# Minibinder mutants against glutaredoxin-1

The target is glutaredoxin-1 from Enterobacterales.

Target sequence: MYVVIFGNRSCPYCILAKEFAKKIKDNCNDFDYRYVDIYSENITKEDLSKIAGKHIETVPQIFIDKKHIGGYIDFKSYIEMLNK

Starting binder: SEEERQVDIAFEMIKELSDLLDKIKAGNGSEKVKERARKVYAEIKKRIEKLANSRNKIIVRIALEIVIRAFNQ

In silico complex, binder last:
């Protein structure tokens, strides 16, 4: 499983998403992730919209195995559903 | 704009690559499918280097990385 998280350093939900991904990686061999700081990369919400294929207004935005999942709550829900 | 069109072409090629890699991972990848995937990947990388806007290079590279890393997992 490969996860990409788009976020910024000051966003609380972005920090939570990064910490959640790190915990999963620390406990799962088949999990890896990339955290992308959109400010330092000069990535705009319009750029994210192109990647997601739909309108994006907020961060964090999480992709799991090519699928746009949504934000932090959606990320948690997706992982919890897999563990059932 | 012309660069925006080139970005759109690159995303379409990344979608094609994604479909080819899905076939390979599912065990439906002939040598012809594998060769096409290699050619499409190489062409995407070539097109990325031709983009003038560094932001456009970054977003296309990330979109490509998502597809490649999903395949290797």
């Amino acid at each position: 499983m490969y996860v990409v998280i788009f976020g910024n350093r000051s966003c609380p939900y972005c920090i939570l998403a990064k910490e959640f991904a790190k915990k999963i990686k620390d406990n799962c061999n088949d999990f890896d992730y990339r955290y992308v700081d959109i400010y330092s990369e000069n990535i705009t919400k319009e750029d994210l919209s192109k990647i997601a294929g739909k309108h994006i207004e907020t961060v964090p935005q999480i992709f799991i195995d090519k699928k746009h999942i949504g934000g932090y709550i959606d990320f948690k829900s997706y992982i919890e559903m897999l563990n059932k | 704009s012309e660069e925006e069109r080139q970005v759109d072409i690159a995303f379409e090629m990344i979608k094609e690559l994604s479909d080819l890699l899905d076939k390979i991972k599912a065990g439906n990848g002939s040598e012809k499918v594998k060769e096409r995937a290699r050619k499409v990947y190489a062409e995407i990388k070539k097109r990325i280097e031709k983009l003038a806007n560094s932001r456009n290079k970054i977003i296309v590279r990330i979109a490509l990385e998502i597809v490649i890393r999903a395949f290797n997992q």

Every structure and binding outcome here is computed, not measured.

## The binder's third helix

V67E ranks worse than the parent sequence, which at this stage is the starting binder. The binder's Val67, in helix 3, has no stable contact with the target, yet the mutant cannot be placed reliably. Lost contacts do not explain this, though a charge here might disturb the binder's own packing.

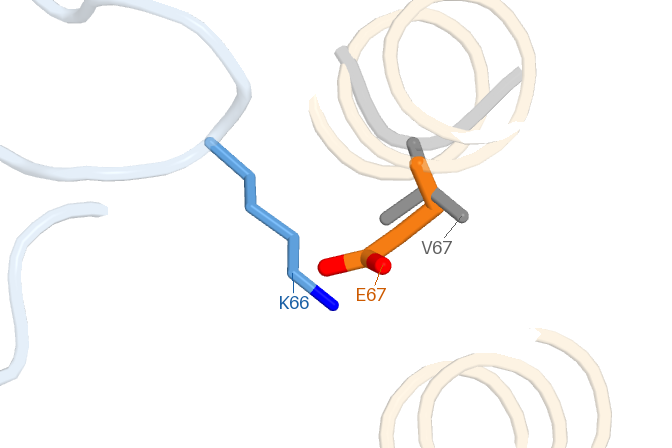
V67E near the target's Lys66, with the old side chain gray, the new one orange and target residues blue. In every panel, a dashed line is a polar contact in that particular model; the text counts only contacts that most of the models share.

I66L+R69Y underperforms badly in silico. In the parent sequence, Ile66 rests on the target's Val4, Phe63 and Lys66, while Arg69 lies against its Tyr2 and forms a salt bridge with its Asp32. The mutant's binding mode is uncertain. Leucine changes the shape of a hydrophobic contact and tyrosine removes a charge, and either could be responsible.

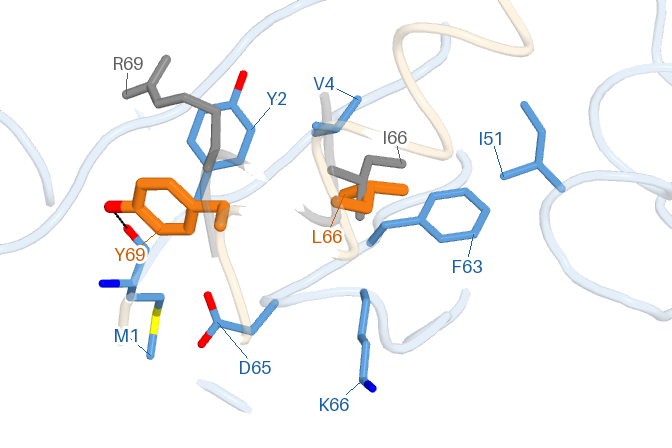
I66L+R69Y with the target's Tyr2, Val4, Phe63 and Lys66.

R55S+I66Y is a large predicted loss, with no dependable docking. Early in helix 3, the binder's Arg55 lies against the target's Asn42 and Asp47, pairing with the latter's charge. Serine cannot make that salt bridge, and a tyrosine at 66 may be too bulky for the space isoleucine fills.

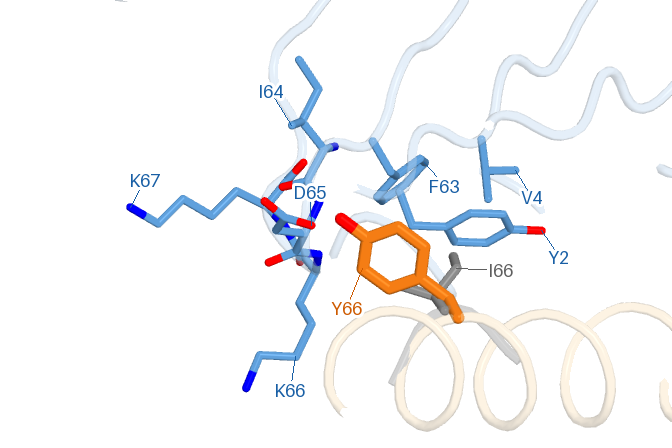
I66Y laid onto the earlier design's pose, near the target's Val4, Phe63 and Lys66.

A70Q is predicted to be harmless but no better, so the parent sequence stays. The binder's Ala70, late in helix 3, touches the target's Asp65 and Lys66. Glutamine keeps only Asp65, while the binder's Ile66 picks up the target's Phe6. The position seems to have room for a longer polar side chain.

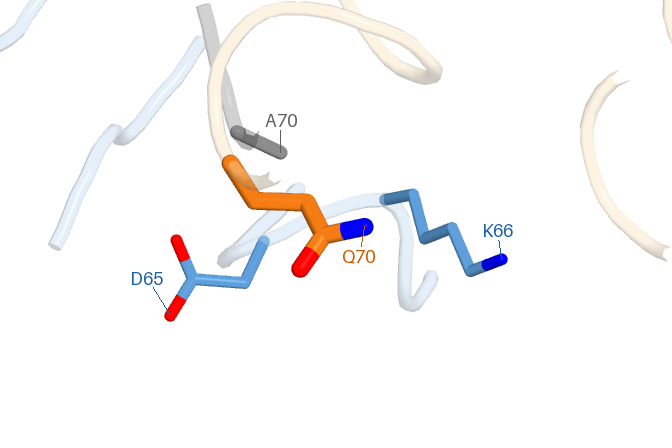
A70Q beside the target's Asp65 and Lys66.

E65G+R69Y ranks far worse, and the complex is no longer modelled with confidence. The binder's Glu65 normally lies against the target's Tyr2 and Arg34, with a hydrogen bond to the first and a salt bridge to the second. Glycine offers neither and tends to weaken helices. With Arg69 also replaced, this patch loses both of its charge pairs.

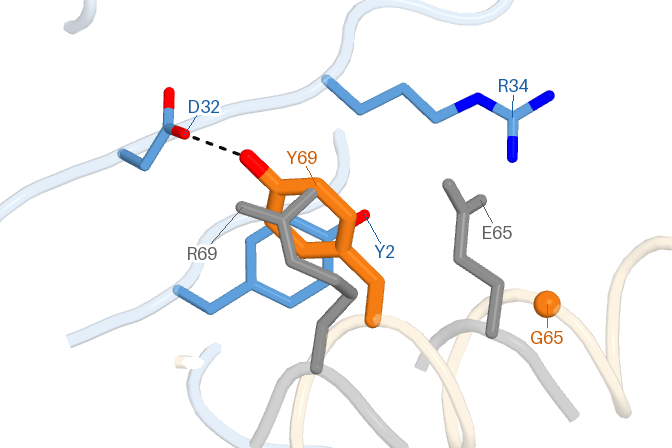
E65G+R69Y with the target's Tyr2, Asp32 and Arg34.

E4Q+R69Q leaves the ranking essentially unchanged and is not kept. In helix 1, Gln4 only grazes the target's Lys50, as Glu4 does. Gln69 still leans on the target's Tyr2 but gives up the salt bridge to Asp32. That bridge looks dispensable here, so charge loss at 69 is unlikely to be the whole explanation for the R69Y mutants.

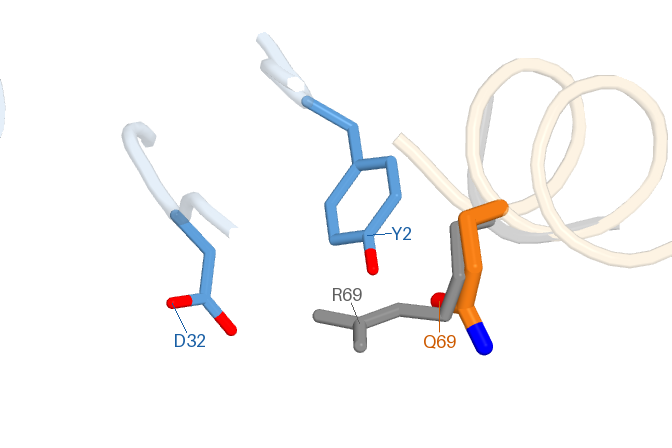
R69Q beside the target's Tyr2 and Asp32.

I66M outperforms the parent sequence by a wide margin in silico and replaces it. Methionine meets the same target residues as isoleucine: Val4, Phe63 and Lys66. Elsewhere, the binder's Asp8 gains a salt bridge to the target's Lys50, and Arg55 and Ile59 reach the target's Ile43, while Glu65 stops packing against the target's Arg34. A flexible, unbranched side chain may let the whole binder settle more closely.

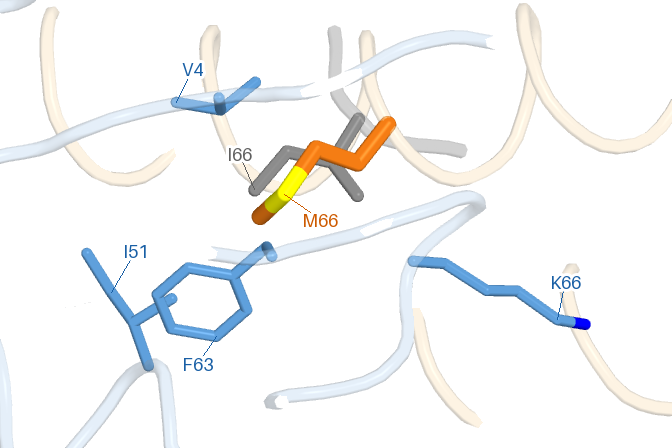
I66M among the target's Val4, Ile51, Phe63 and Lys66.

## Helix 1, helix 3 and the binder's tail

F11H+R55P+M66R is predicted to be very harmful, leaving no trustworthy placement. The binder's Phe11, in helix 1, covers the target's Lys50 and Ile51, and histidine is smaller and more polar. Proline at 55 removes the salt bridge to the target's Asp47 and may distort helix 3. Arginine at 66 brings a charge to the hydrophobic patch beside the target's Lys66. Any of these could suffice.

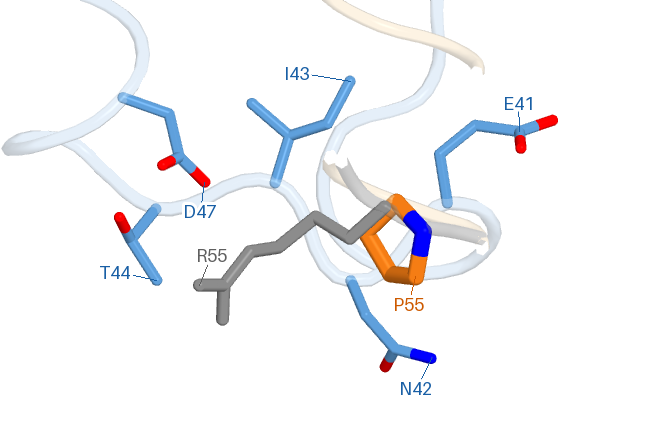
R55P laid onto the earlier design's pose, near the target's Asn42, Ile43 and Asp47.

F11R+I59Q+R69E also ranks far below the parent sequence, and its docking is unresolved. The binder's Phe11 and Ile59 both cover the target's Ile51, with Ile59 also touching Ile43 and Asp47, so polar replacements probably suit this surface poorly. Glu69 would also face the target's Asp32 with a like charge, a harsher change than the tolerated glutamine.

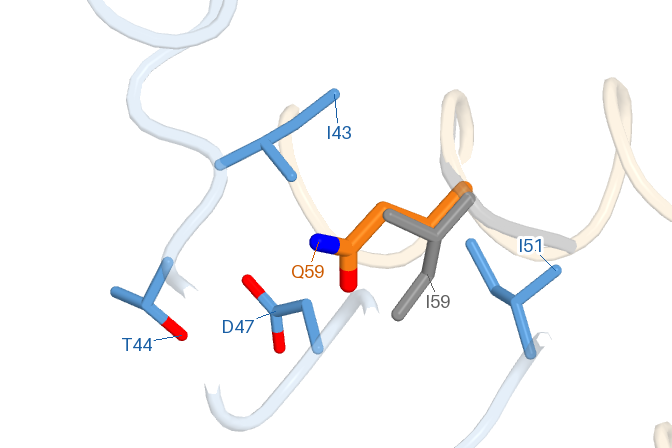
I59Q laid onto the earlier design's pose, near the target's Ile43, Asp47 and Ile51.

F11Y+Q73N is a predicted gain and becomes the parent sequence. Tyr11 keeps phenylalanine's contacts with the target's Lys50 and Ile51. At the binder's tail, Gln73 rests on the target's Met1 and hydrogen-bonds to its backbone, whereas the shorter Asn73 bonds to the target's Asp65. The binder's Ile59 also trades the target's Asp47 for Phe6. Neither swap is tested alone, so the credit cannot be divided.

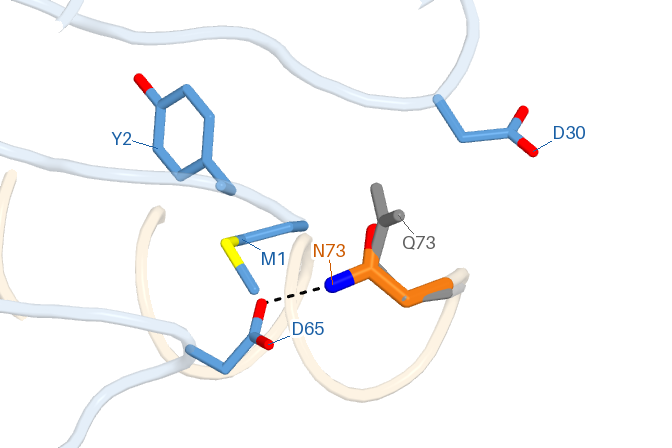
Q73N with the target's Met1 and Asp65.

E4Q+D22S+R69Q brings a steep predicted loss and no convincing complex. Gln4 removes a like charge near the target's Glu46, and Gln69 cannot form the salt bridge to its Asp32, but these two swaps were harmless together in an earlier background. Suspicion therefore falls on D22S, which removes helix 1's salt bridge to the target's Lys66, although that swap is not isolated.

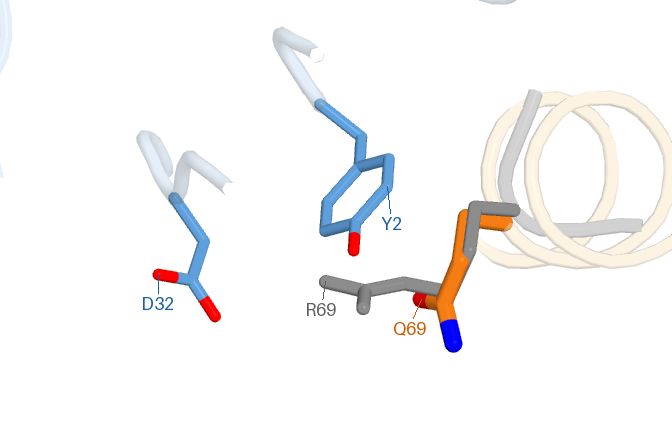
R69Q near the target's Tyr2 and Asp32.

S18Y+M66Y+A70P ranks much worse, with the binder's position left in doubt. All three sites touch the target's Lys66: Ser18 hydrogen-bonds to it from helix 1, while Met66 and Ala70 press against it from helix 3. Two large rings probably crowd this area, and proline may break the end of the helix.

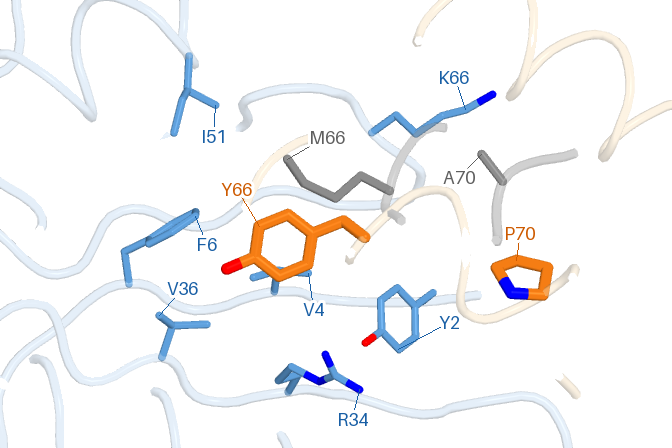
M66Y+A70P with target residues including Val4, Phe6, Ile51 and Lys66.

Y11F+S18P underperforms severely in silico and yields no reliable binding mode. Phenylalanine at 11 already covered the target's Lys50 and Ile51 in earlier parent sequences, which makes proline the likelier cause. It removes Ser18's hydrogen bond to the target's Lys66 and interrupts the backbone hydrogen bonding of helix 1.

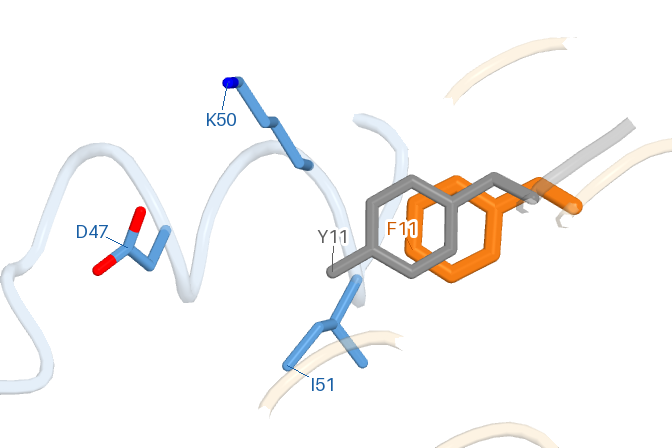
Y11F beside the target's Asp47, Lys50 and Ile51.

A70G+N73P is predicted to be strongly harmful. Where Ala70 sits against the target's Asp65 and Lys66, glycine only brushes Asp65. Pro73 loses asparagine's hydrogen bond to Asp65 and finds no lasting partner. Since Gln70 gave up the Lys66 contact without harm, a looser helix end and a detached tail are the more plausible reasons.

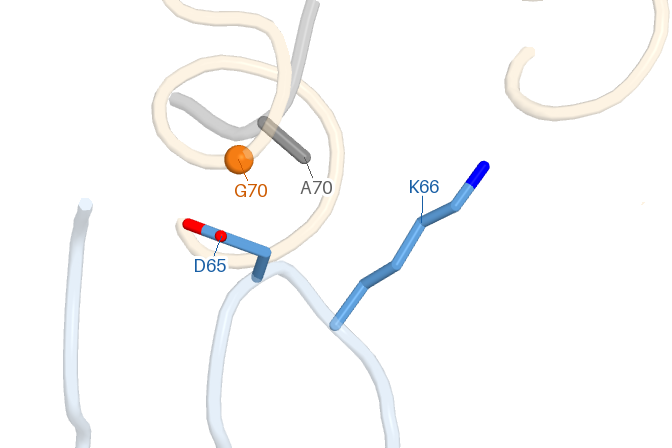
A70G beside the target's Asp65 and Lys66.

M66E+N73L ranks far worse, and the prediction settles on no credible arrangement. Glutamate would put a charge against the target's Val4 and Phe63, a cost that the nearby Lys66 may not offset. Leucine at 73 has no polar group to keep the hydrogen bond to the target's Asp65.

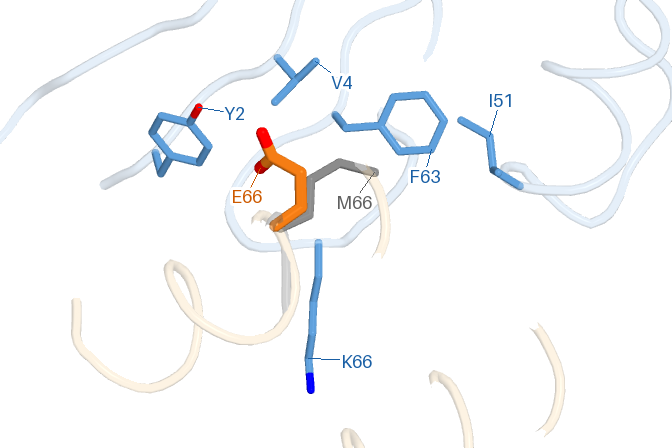
M66E laid onto the earlier design's pose, near the target's Val4, Phe63 and Lys66.

## The start of helix 3 and its surroundings

N53T+I58L is predicted to be helpful, and both swaps are carried forward. Position 53, in the loop before helix 3, makes no consistent target contact as either residue. Ile58 only skims the target's Glu41 and Ile43, while Leu58 packs properly against Glu41, and the binder's Ile62 gains the target's Val4. Leucine's shape may fit this edge better, but an indirect effect of Thr53 is also possible.

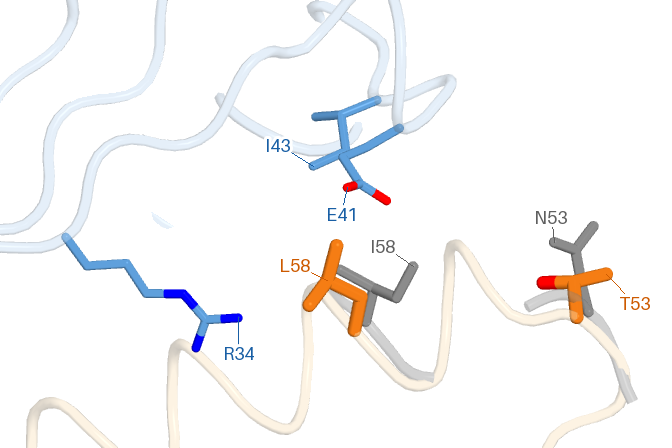
N53T+I58L with the target's Arg34, Glu41 and Ile43.

Y11M+I59V+A63T ranks better and takes over as the parent sequence. Met11 keeps the contacts with the target's Lys50 and Ile51, so an aromatic ring seems unnecessary. The smaller Val59 holds on to the target's Ile51 and touches Asp47, but releases Phe6 and Ile43; the binder's Leu58 now reaches Ile43 instead. In helix 3, Thr63 lightly touches the target's Ile51, where alanine had no regular contact. The gain may reflect repacking around Ile51, with no single swap shown to cause it.

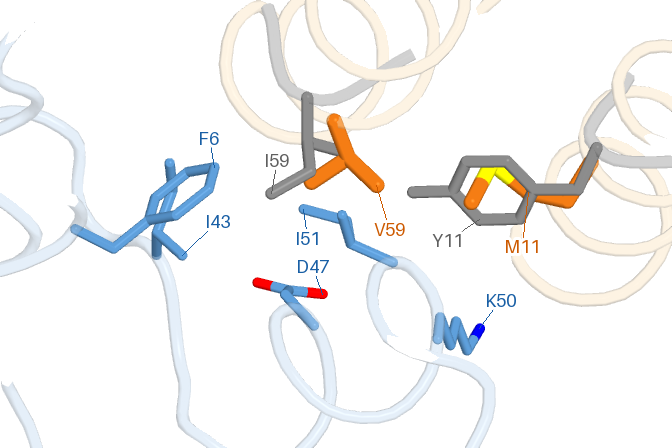
Y11M+I59V with the target's Phe6, Ile43, Asp47, Lys50 and Ile51.

## Helices 1 and 2

K50A is predicted to be neutral and is not adopted. This is the binder's own Lys50, in helix 2, and neither lysine nor alanine there engages the target persistently. Its charge apparently matters little to the interface.

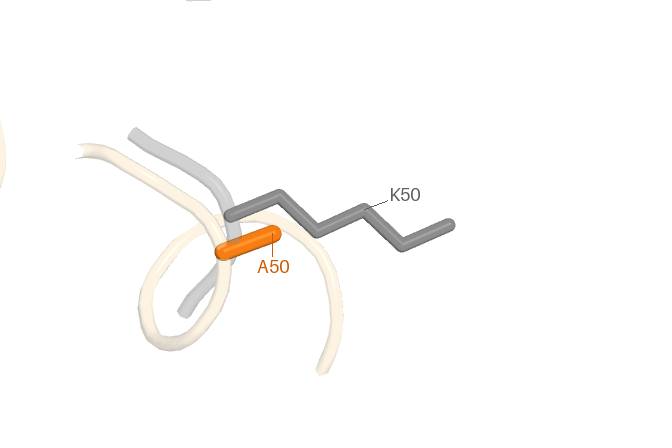
K50A, with no target residue close enough to be drawn.

E12G+E35T ranks level with the parent sequence, which is retained. The binder's Glu12 in helix 1 and Glu35 in helix 2 form no lasting target contacts, and neither do their replacements. Even glycine is tolerated at 12, although the ranking says little about its cost to the binder's stability.

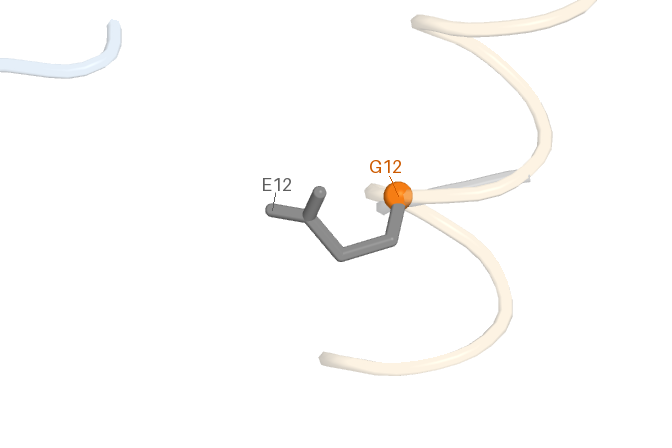
E12G, with no target residue near enough to be shown.

## The whole interface

The best design is the mutant made by Y11M+I59V+A63T. Relative to the starting binder it carries F11M+N53T+I58L+I59V+A63T+I66M+Q73N, ranks far better and has a confidently predicted interface.

Final binder: SEEERQVDIAMEMIKELSDLLDKIKAGNGSEKVKERARKVYAEIKKRIEKLATSRNKLVVRITLEMVIRAFNN

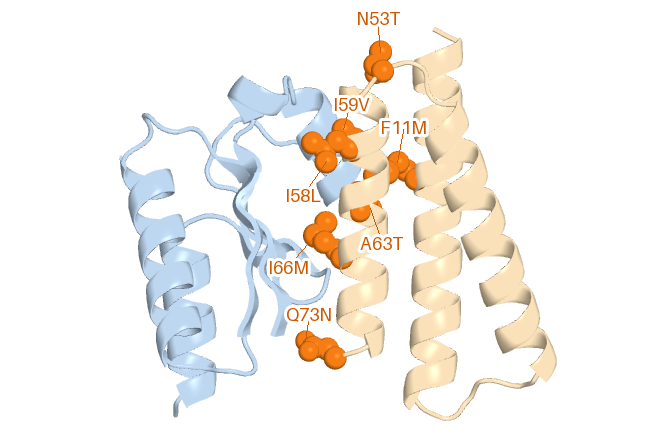
The final complex, with the target pale blue, the binder pale orange and side chains that differ from the start as orange spheres.

The predictions favor a hydrophobic strip along the binder's helix 3. Methionine at 66, against the target's Val4, Phe63 and Lys66, is the one swap that gives a gain by itself. Ile62 covers the target's Phe6, Arg34 and Val36, Leu58 meets its Glu41 and Ile43, and Val59 joins Met11 over its Ile51. Position 11 accepts either an aromatic side chain or methionine.

Around that strip, the favored design offers complementary polar partners. The binder's Asp8 pairs with the target's Lys50, Ser18 and Asp22 with its Lys66, Arg55 with its Asp47, Glu65 with its Tyr2 and Arg34, and Asn73 with its Asp65. Arg69 pairs with the target's Asp32, though glutamine can stand in while keeping the Tyr2 contact. Position 70 takes alanine or glutamine.

The predictions disfavor glutamate at 67. On the weaker evidence of combined swaps, they also argue against charged or aromatic residues at 66, strongly polar ones at 11 and 59, tyrosine at 69, removal of Asp22, and proline or glycine at positions that touch the target.